Client: Which surface of the target does this minibinder cover?

The target is a TlpA family protein disulfide reductase from Nitrospirota: MIKRTLAIFLLLPLLFACSRKGEETKSPPAVGVEAGFLAPDFVMKNLRGGTASLSQHRGKVVLINFWATWCGPCKMEMPSMEALYRSYSRNDFEILAVSIDTLGEPPVRLFVEDFGFTFPVLMDEQFEVNDRYRVRVVPTSILVDRKGVVTERFLGAKDWNNQESRDVIEKLIRTKR

The starting binder, 63 residues long, is: MSLEEMREEVKNFMRRQLKTMEFQFNNFKFYAEGAGEELSEGYYELLGKYKILKFYYEALFEQ

The two are predicted to dock like this:
């Protein structure tokens, strides 16, 4: 009886060791727009020329911001977004500002030039990316970690340059690739 | 540009304008609720314009 009990105890650690050693890599998260999901990829026209995609920024924390030139609260928050954008390295942090304006690039370009924003502005004139992200109110912002996973979704205008916002961004930046 | 291509351009333009108005409705409602306020006269003016544009869109492209 003692020898059988001793053998069972000796085998239990080996089974746990084998299980831990055989641990599989987790499957990628499903694609979705809520926290914990892999953010949907996109390719859009960049207002300043060429195209941009979300996947090209893998390894960075990305703030995706949906806005329009006719949106007062969008205009109110954008100076704090510019301040946030200037605070971090382009290796660590990116802002992708997605315009849902439907009257072409000129009104968007004039707006951006008038306010002096430096972050990328992407054109979603057909609502293709907006629909993929299920955005119904502007501004809406989606925070994406270095692995492309949605961490938070924000409805309405925010002060992006306050301590709370900076703490959130900096925590994600400190998380290694 | 062919007549069918022009028709599709107008259809797509009207659809995008209707969708822009829907965003504006959602914003009016979101910010009124957040402030505990009633919907403004601007909301009801936009609603009237939306109903008219939607009626013509359906008449031209869905019948």
């Amino acid at each position: 009886m003692i020898k059988r009990t001793l053998a069972i105890f000796l085998l239990l650690p080996l089974l746990f060791a084998c299980s831990r050693k055989g641990e599989e890599t987790k499957s990628p998260p499903a694609v979705g727009v809520e926290a914990g999901f892999l953010a949907p990829d996109f390719v859009m026209k960049n207002l300043r020329g060429g195209t941009a995609s979300l996947s090209q920024h893998r390894g960075k924390v990305v703030l995706i911001n949906f806005w329009a030139t006719w949106c007062g609260p969008c205009k109110m928050e954008m100076p704090s977004m510019e301040a946030l954008y200037r605070s971090y390295s382009r290796n660590d942090f990116e802002i992708l500002a997605v315009s849902i304006d439907t009257l072409g690039e000129p009104p968007v370009r004039l707006f951006v030039e008038d306010f002096g924003f430096t972050f990328p502005v992407l054109m979603d004139e057909q609502f293709e990316v907006n629909d993929r992200y299920r955005v119904r109110v502007v501004p809406t912002s989606i925070l994406v970690d270095r692995k492309g996973v949605v961490t938070e979704r924000f409805l309405g205008a925010k002060d992006w340059n306050n301590q709370e916002s900076r703490d959130v961004i900096e925590k994600l930046i400190r998380t290694k690739r | 540009m062919s007549l069918e291509e022009m028709r599709e351009e107008v259809k797509n333009f009207m659809r995008r304008q209707l969708k822009t108005m829907e965003f504006q409705f959602n914003n009016f409602k979101f910010y009124a609720e957040g402030a505990g306020e009633e919907l403004s006269e601007g909301y009801y003016e936009l609603l009237g314009k939306y109903k008219i544009l939607k009626f013509y869109y359906e008449a031209l492209f869905e019948q």

Consultant: It covers a patch made mostly of loops. The binder's first helix lies across the target's hydrophobic Trp70, Ile100, Phe127, Val137 and Val138, with polar Thr102, Gln126, Asp131 and Arg136 alongside. Every structure and effect on binding here is computed by a model, with nothing measured. Each variant is compared with the parent, the best design so far.

Client: What about Arg16His + Asn26Phe? Binder Arg16 rests against target Thr102, Gln126 and Phe127, while Asn26 hydrogen-bonds to the target's Arg136 backbone.

Consultant: The calculation strongly disfavors it. His16 keeps those neighbors and bonds to Gln126, while Phe26 lies against target Arg136 and Val137. Phenylalanine cannot supply the backbone hydrogen bond, which may be the cost.

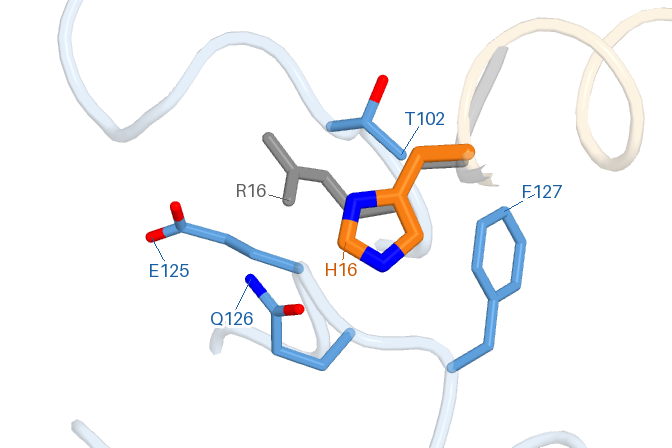
Arg16His beside target Thr102, Gln126 and Phe127, with the old side chain gray, the new one orange and target residues blue. Each close-up shows one of several predicted models, with close polar atoms joined by dashes; the text goes by what most predictions agree on, which may be fewer bonds.

Client: And Phe23Tyr + Tyr31Val? Binder Phe23 sits among target Trp70, Ile100, Phe127, Asn130 and Val135 through Val138; Tyr31 touches target Pro73.

Consultant: This variant is far less likely to bind, by the model. Tyr23 bonds to Asn130 and the Val135 backbone but loses Val137 and Val138, and Val31 hardly reaches Pro73. The new polar contacts apparently cannot repay the lost hydrophobic packing.

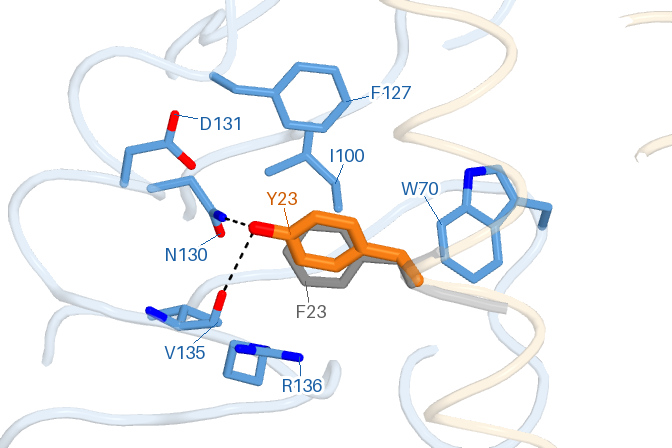
Phe23Tyr among target Trp70, Ile100, Phe127, Asn130 and Val135.

Client: How does Asn26Asp + Tyr31Lys fare, at the contacts with the target's Arg136 backbone and Pro73?

Consultant: It is predicted to be very damaging. Asp26 trades the backbone bond for a salt bridge with Arg136, and Lys31 finds no lasting partner. Aspartate's side chain cannot donate a hydrogen bond as asparagine's does, and losing the ring at 31 may also matter.

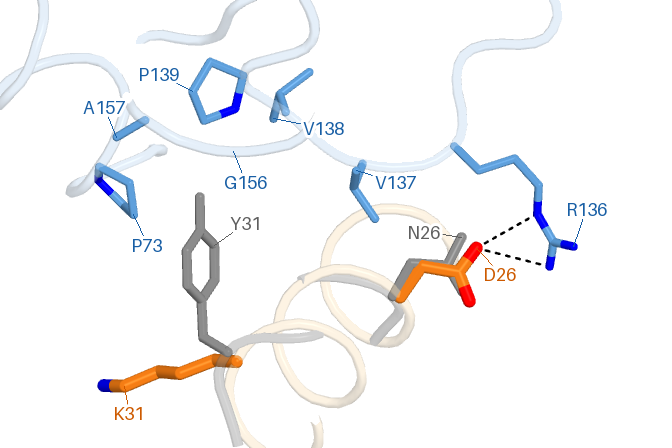
Asn26Asp and Tyr31Lys near target Arg136 and Pro73.

Client: What of Val10Ile + Phe25Leu? Neither of these binder helix residues has a steady target contact.

Consultant: The calculation favors the pair, which becomes the parent. Neither new residue engages the target. Elsewhere, binder Arg15 gains a hydrogen bond to target Gln126 and Asn27 meets target Val137, while Phe13 leaves target Leu103. The helix may settle differently, but direct contacts do not explain the gain.

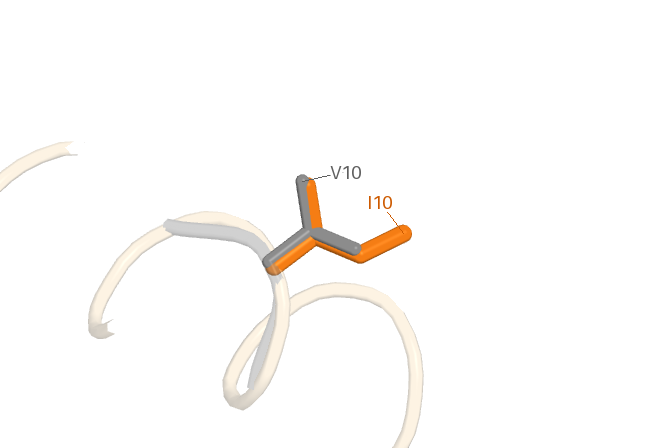
Val10Ile, with the old binder laid onto the new pose and no target residue close enough to draw.

Client: What happens with Phe23Met + Asn27His? Phe23 fills the target's hydrophobic pocket; Asn27 touches target Val137 and Val138 and bonds to the latter's backbone.

Consultant: Binding becomes much less likely, by the model. Met23 loses target Phe127, Asn130 and Val138. His27 keeps the backbone bond but leans on target Trp70 and Pro73, and binder Thr20 loses Trp70. The center of the interface probably fits less well.

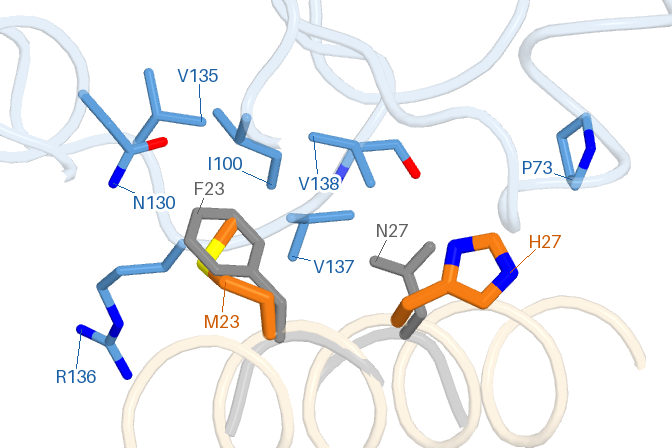
Phe23Met and Asn27His near target Pro73, Ile100, Val137 and Val138.

Client: And Arg16Met + Tyr31Phe? Arg16 meets target Thr102, Gln126 and Phe127, and Tyr31 meets target Pro73.

Consultant: These are predicted to be tolerated, with no real gain, so the parent stays. Both keep their partners and Phe31 adds target Gly156, though binder Arg15 loses its Gln126 bond. Here, packing seems to matter more than arginine's charge or tyrosine's hydroxyl.

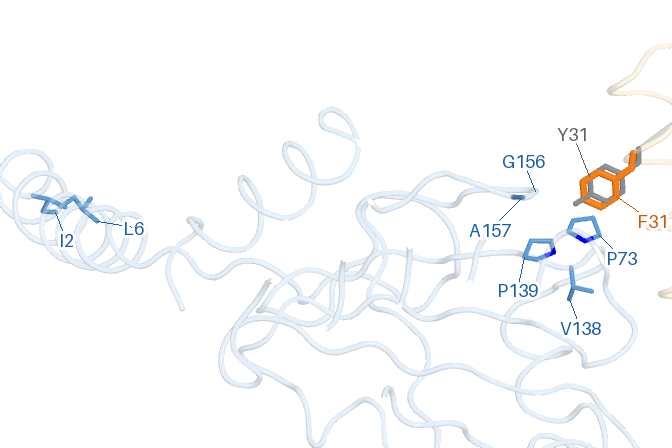
Tyr31Phe beside target Pro73 and Gly156.

Client: What about Asn12Gln + Ala32Val? Asn12 hydrogen-bonds to target Gln126, while Ala32 has no regular partner on the target.

Consultant: The calculation disfavors it. Neither new residue holds a target contact. Glutamine keeps the amide, but its extra length may put that group out of position.

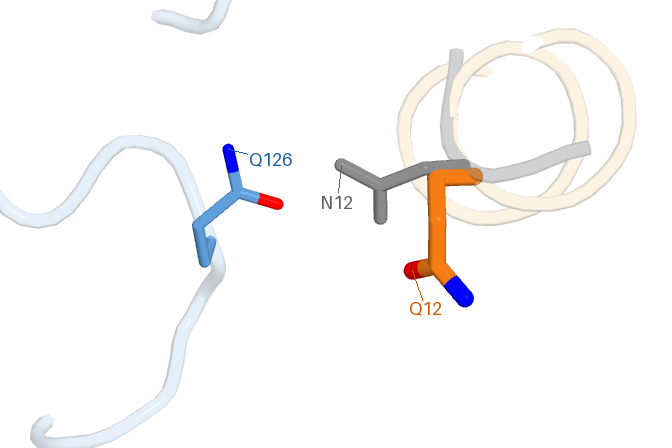
Asn12Gln near target Gln126.

Client: How about Tyr31Trp + Glu37Leu? Tyr31 lies on target Pro73; Glu37, in a binder loop, makes no steady contact.

Consultant: The pair is predicted to be damaging. Trp31 leaves Pro73 for target Gly156 and a bond to the Val138 backbone, and Leu37 stays unengaged. Binder Asn12 and Arg15 lose their bonds to target Gln126, so the larger ring may shift the whole helix.

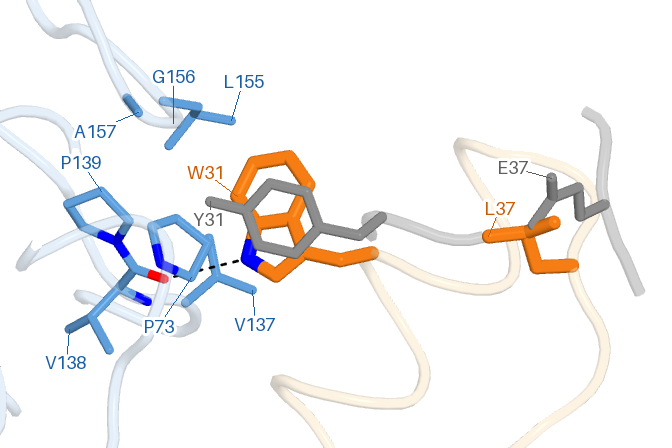
Tyr31Trp and Glu37Leu, with target Pro73, Val138 and Gly156.

Client: And Arg16Glu + Ala35Val? Arg16 spans target Thr102, Gln126 and Phe127, while Ala35 does not engage the target.

Consultant: That is less likely to bind, by the model. Glu16 touches Thr102 and bonds to Gln126 but loses Phe127, and binder Asn12 loses its Gln126 bond. Val35 adds no contact. A shorter, acidic side chain may suit this spot poorly, with target Glu125 nearby.

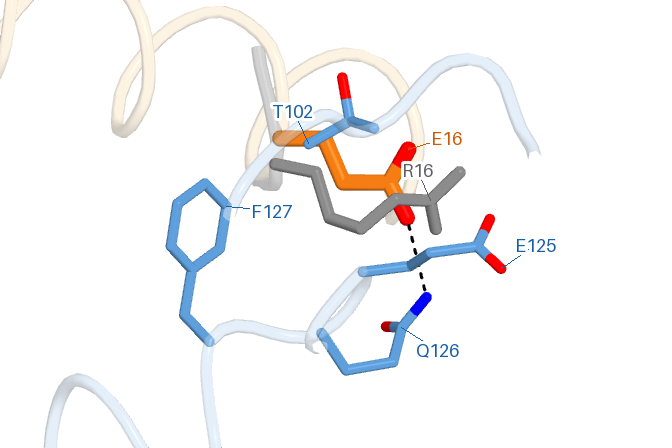
Arg16Glu beside target Thr102, Glu125, Gln126 and Phe127.

Client: What does Phe23Ile + Gly34Leu do? Phe23 occupies the pocket by target Trp70, and Gly34 has no stable target contact.

Consultant: It is predicted to be advantageous, and both changes enter the parent. Ile23 gives up target Asn130 and Val135 but keeps the rest of the pocket, and binder Arg15 adds a bond to the target's Gln126 backbone. Leu34 stays unengaged. Isoleucine may fit more neatly, or replacing glycine may steady the helix; the two cannot be separated here.

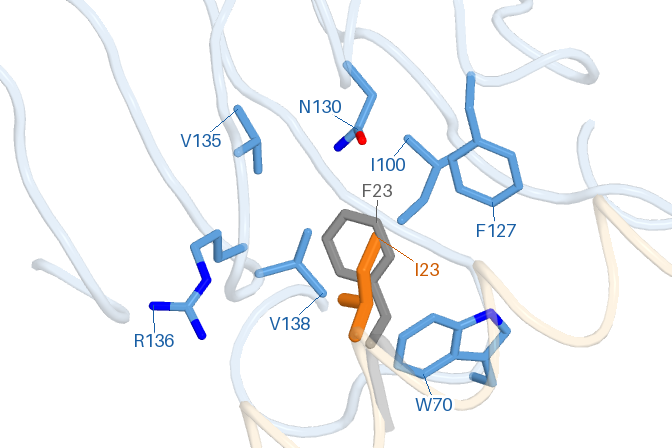
Phe23Ile among target Trp70, Ile100, Phe127 and Val138.

Client: What of Thr20Ala + Asn27Tyr? Thr20 touches target Trp70, and Asn27 holds target Val137 and Val138, including the backbone bond.

Consultant: The calculation disfavors this by a wide margin. Ala20 only grazes target Thr102 and Phe127, and Tyr27 lies on target Pro73 without the bond. Losing both that anchor and the Trp70 contact is the likely reason.

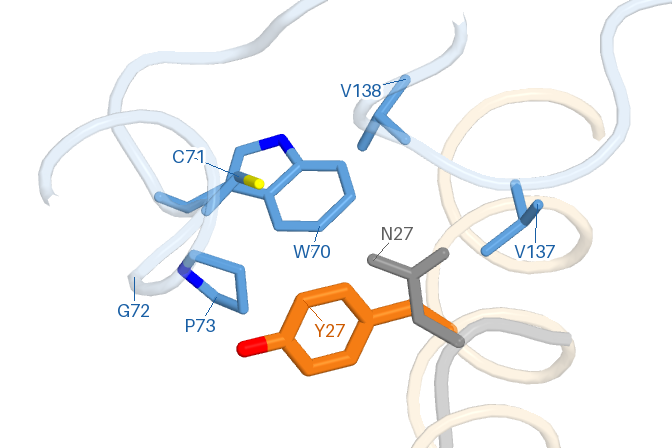
Asn27Tyr near target Trp70, Pro73, Val137 and Val138.

Client: And Arg16Gln + Phe30His? Besides its packing, Arg16 now bonds to the target's Thr102 backbone. Phe30 covers target Val137, Leu155 and Gly156.

Consultant: The model makes binding less likely. Gln16 touches Thr102 and bonds to the target's Glu125 backbone but leaves Gln126 and Phe127. His30 retains only Val137. Both smaller residues seem to cover too little surface.

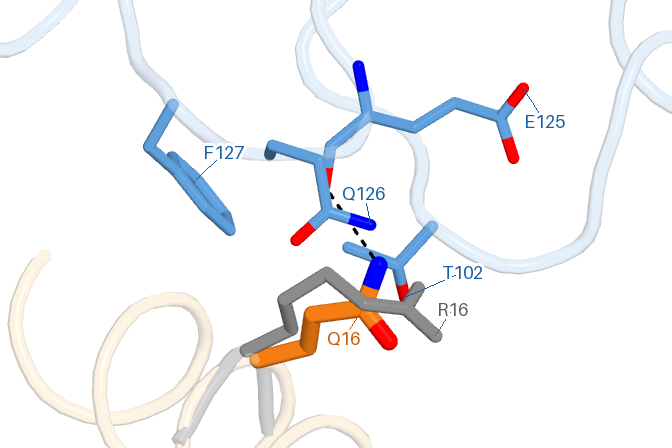
Arg16Gln beside target Thr102, Glu125, Gln126 and Phe127.

Client: How does Lys19Met + Ile23Met do? Lys19 lies on target Phe127 and forms a salt bridge with Asp131; Ile23 sits in the pocket.

Consultant: It is predicted to be damaging. Met19 keeps Phe127 without the salt bridge, and Met23 exchanges Phe127 for target Val135. Binder Asn12, Arg15 and Arg16 also lose hydrogen bonds. Either the missing charge or a more flexible pocket residue could be responsible.

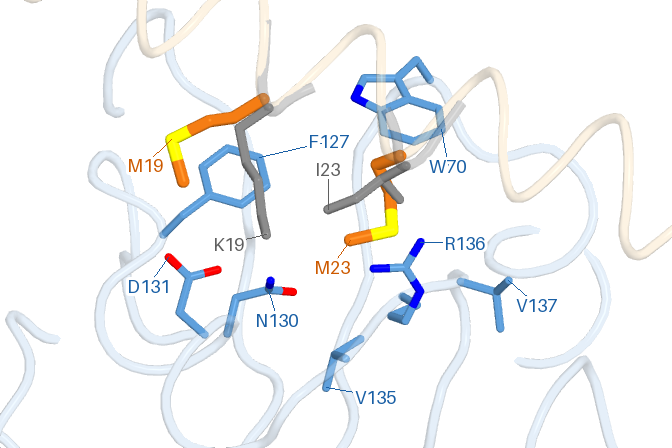
Lys19Met and Ile23Met near target Trp70, Phe127 and Asp131.

Client: What about Asn26Arg + Phe30Arg? Asn26 bonds to the target's Arg136 backbone, and Phe30 rests on target Val137, Leu155 and Gly156.

Consultant: This is heavily disfavored by the calculation. The model cannot place the binder reliably, so no new contacts can be described. Plausibly, positive charge is unwelcome beside Arg136 and over a hydrophobic patch.

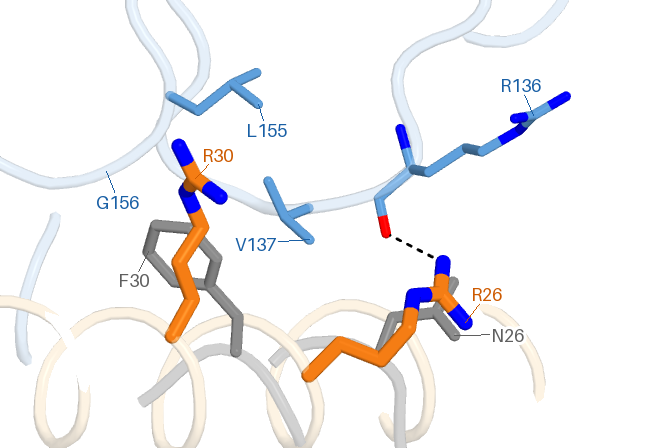
Asn26Arg and Phe30Arg, with target Arg136, Val137, Leu155 and Gly156.

Client: And Asn12Leu + Phe30His, where Asn12 bonds to target Gln126 and Phe30 covers that same patch?

Consultant: It is less likely to bind, by the model. Leu12 has no steady contact, and His30 again keeps only target Val137. Binder Arg15 loses its Gln126 bonds, although Arg16 gains one. Losses at both ends of the interface probably contribute.

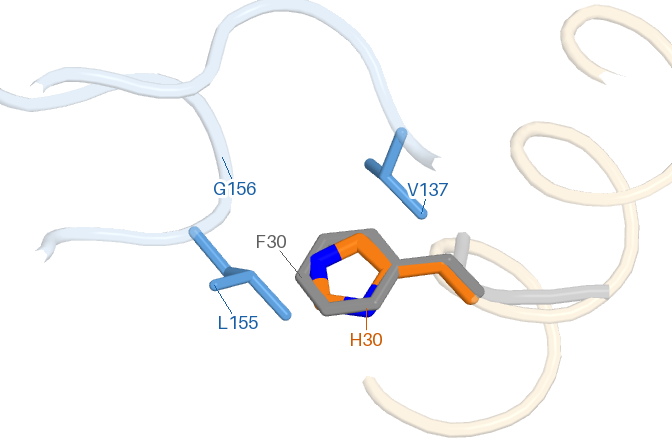
Phe30His beside target Val137, Leu155 and Gly156.

Client: What happens with Asn12Asp + Lys19Arg? Asn12 pairs with target Gln126, and Lys19 with target Phe127 and Asp131.

Consultant: The calculation finds it about equal, and the parent is kept. Asp12 preserves the hydrogen bond, and Arg19 the packing and salt bridge. That conserved chemistry seems sufficient, although binder Arg15 loses its backbone bond and Arg16 loses Phe127.

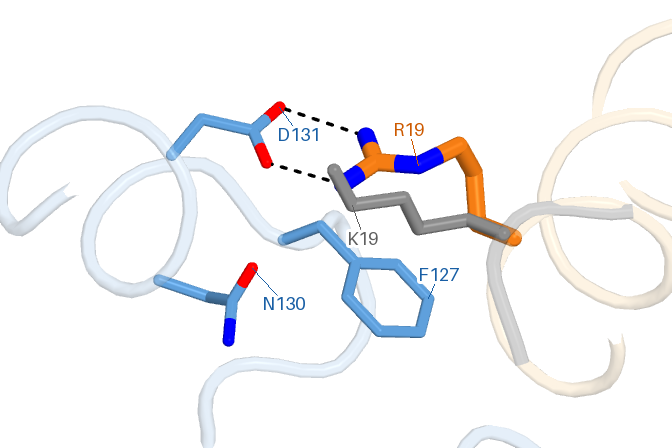
Lys19Arg beside target Phe127, Asn130 and Asp131.

Client: How about Arg16Met + Ile23Phe? Arg16 lies against target Thr102, Gln126 and Phe127 and bonds to the Thr102 backbone; Ile23 fills the pocket.

Consultant: The combination is predicted to be damaging. Met16 keeps the packing without the bond, Phe23 regains target Asn130 and Val135, and binder Arg15 loses its Gln126 bonds. Since Met16 is tolerated in an earlier variant, this hints that isoleucine is preferable at 23, but Arg16 may also matter more in this parent.

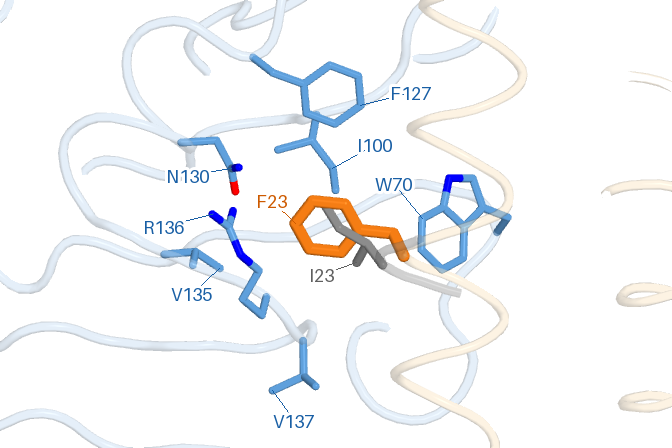
Ile23Phe among target Trp70, Ile100, Phe127, Asn130 and Val135.

Client: And Lys19Trp + Asn26Lys? Lys19 meets target Phe127 and Asp131, and Asn26 the target's Arg136 backbone.

Consultant: By the model, binding is far less likely. Trp19 lies on target Gln126 and Phe127 with no salt bridge, and binder Asn12 and Arg15 lose their Gln126 bonds. Lys26 gives up the backbone bond and brings positive charge against Arg136, probably adding repulsion.

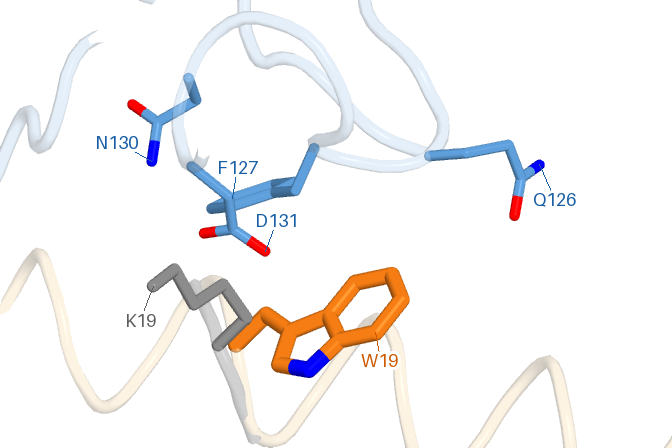
Lys19Trp near target Gln126, Phe127 and Asp131.

Client: Which design comes out best overall?

Consultant: The one carrying Val10Ile + Phe23Ile + Phe25Leu + Gly34Leu. The model finds it far more likely to bind than the start and is confident in its interface.

Its sequence is: MSLEEMREEIKNFMRRQLKTMEIQLNNFKFYAELAGEELSEGYYELLGKYKILKFYYEALFEQ

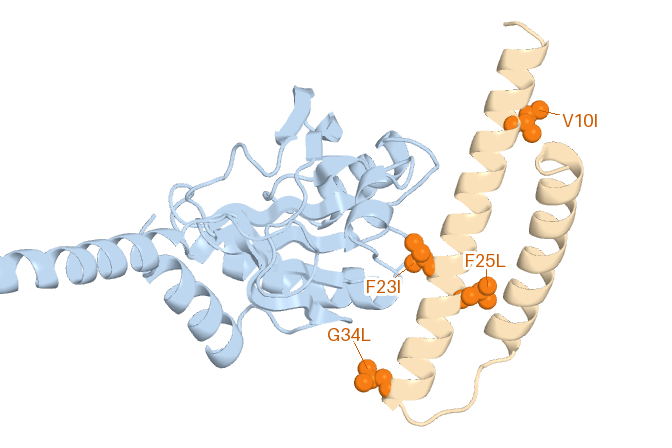
The final complex, with the target pale blue, the binder pale orange and side chains that differ from the start as orange spheres.

Client: So what does this target want from a binder?

Consultant: The predictions favor a helix with a hydrophobic center and well-placed polar anchors, though paired changes leave individual roles inferred. At binder position 23, they favor isoleucine, with phenylalanine also workable, against target Trp70, Ile100, Phe127, Val137 and Val138. Binder Thr20 adds contact with Trp70, Phe30 covers the target's Leu155 patch, and tyrosine or phenylalanine at 31 covers target Pro73.

They also favor asparagines at binder 26 and 27, bonding to the target backbone at Arg136 and Val138, and lysine or arginine at 19 for target Asp131. Around target Gln126, the binder does best with asparagine or aspartate at 12, arginine at 15 and a long side chain, most safely arginine, at 16. Helix positions outside the interface deserve attention too.

The calculation argues against variants with tyrosine or methionine at 23, charge or bulk at 26, rings at 27, polar residues at 30, or valine, lysine or tryptophan at 31. In these predictions, a new contact seldom makes up for losing a backbone hydrogen bond at 26 or 27, or the hydrophobic packing around them.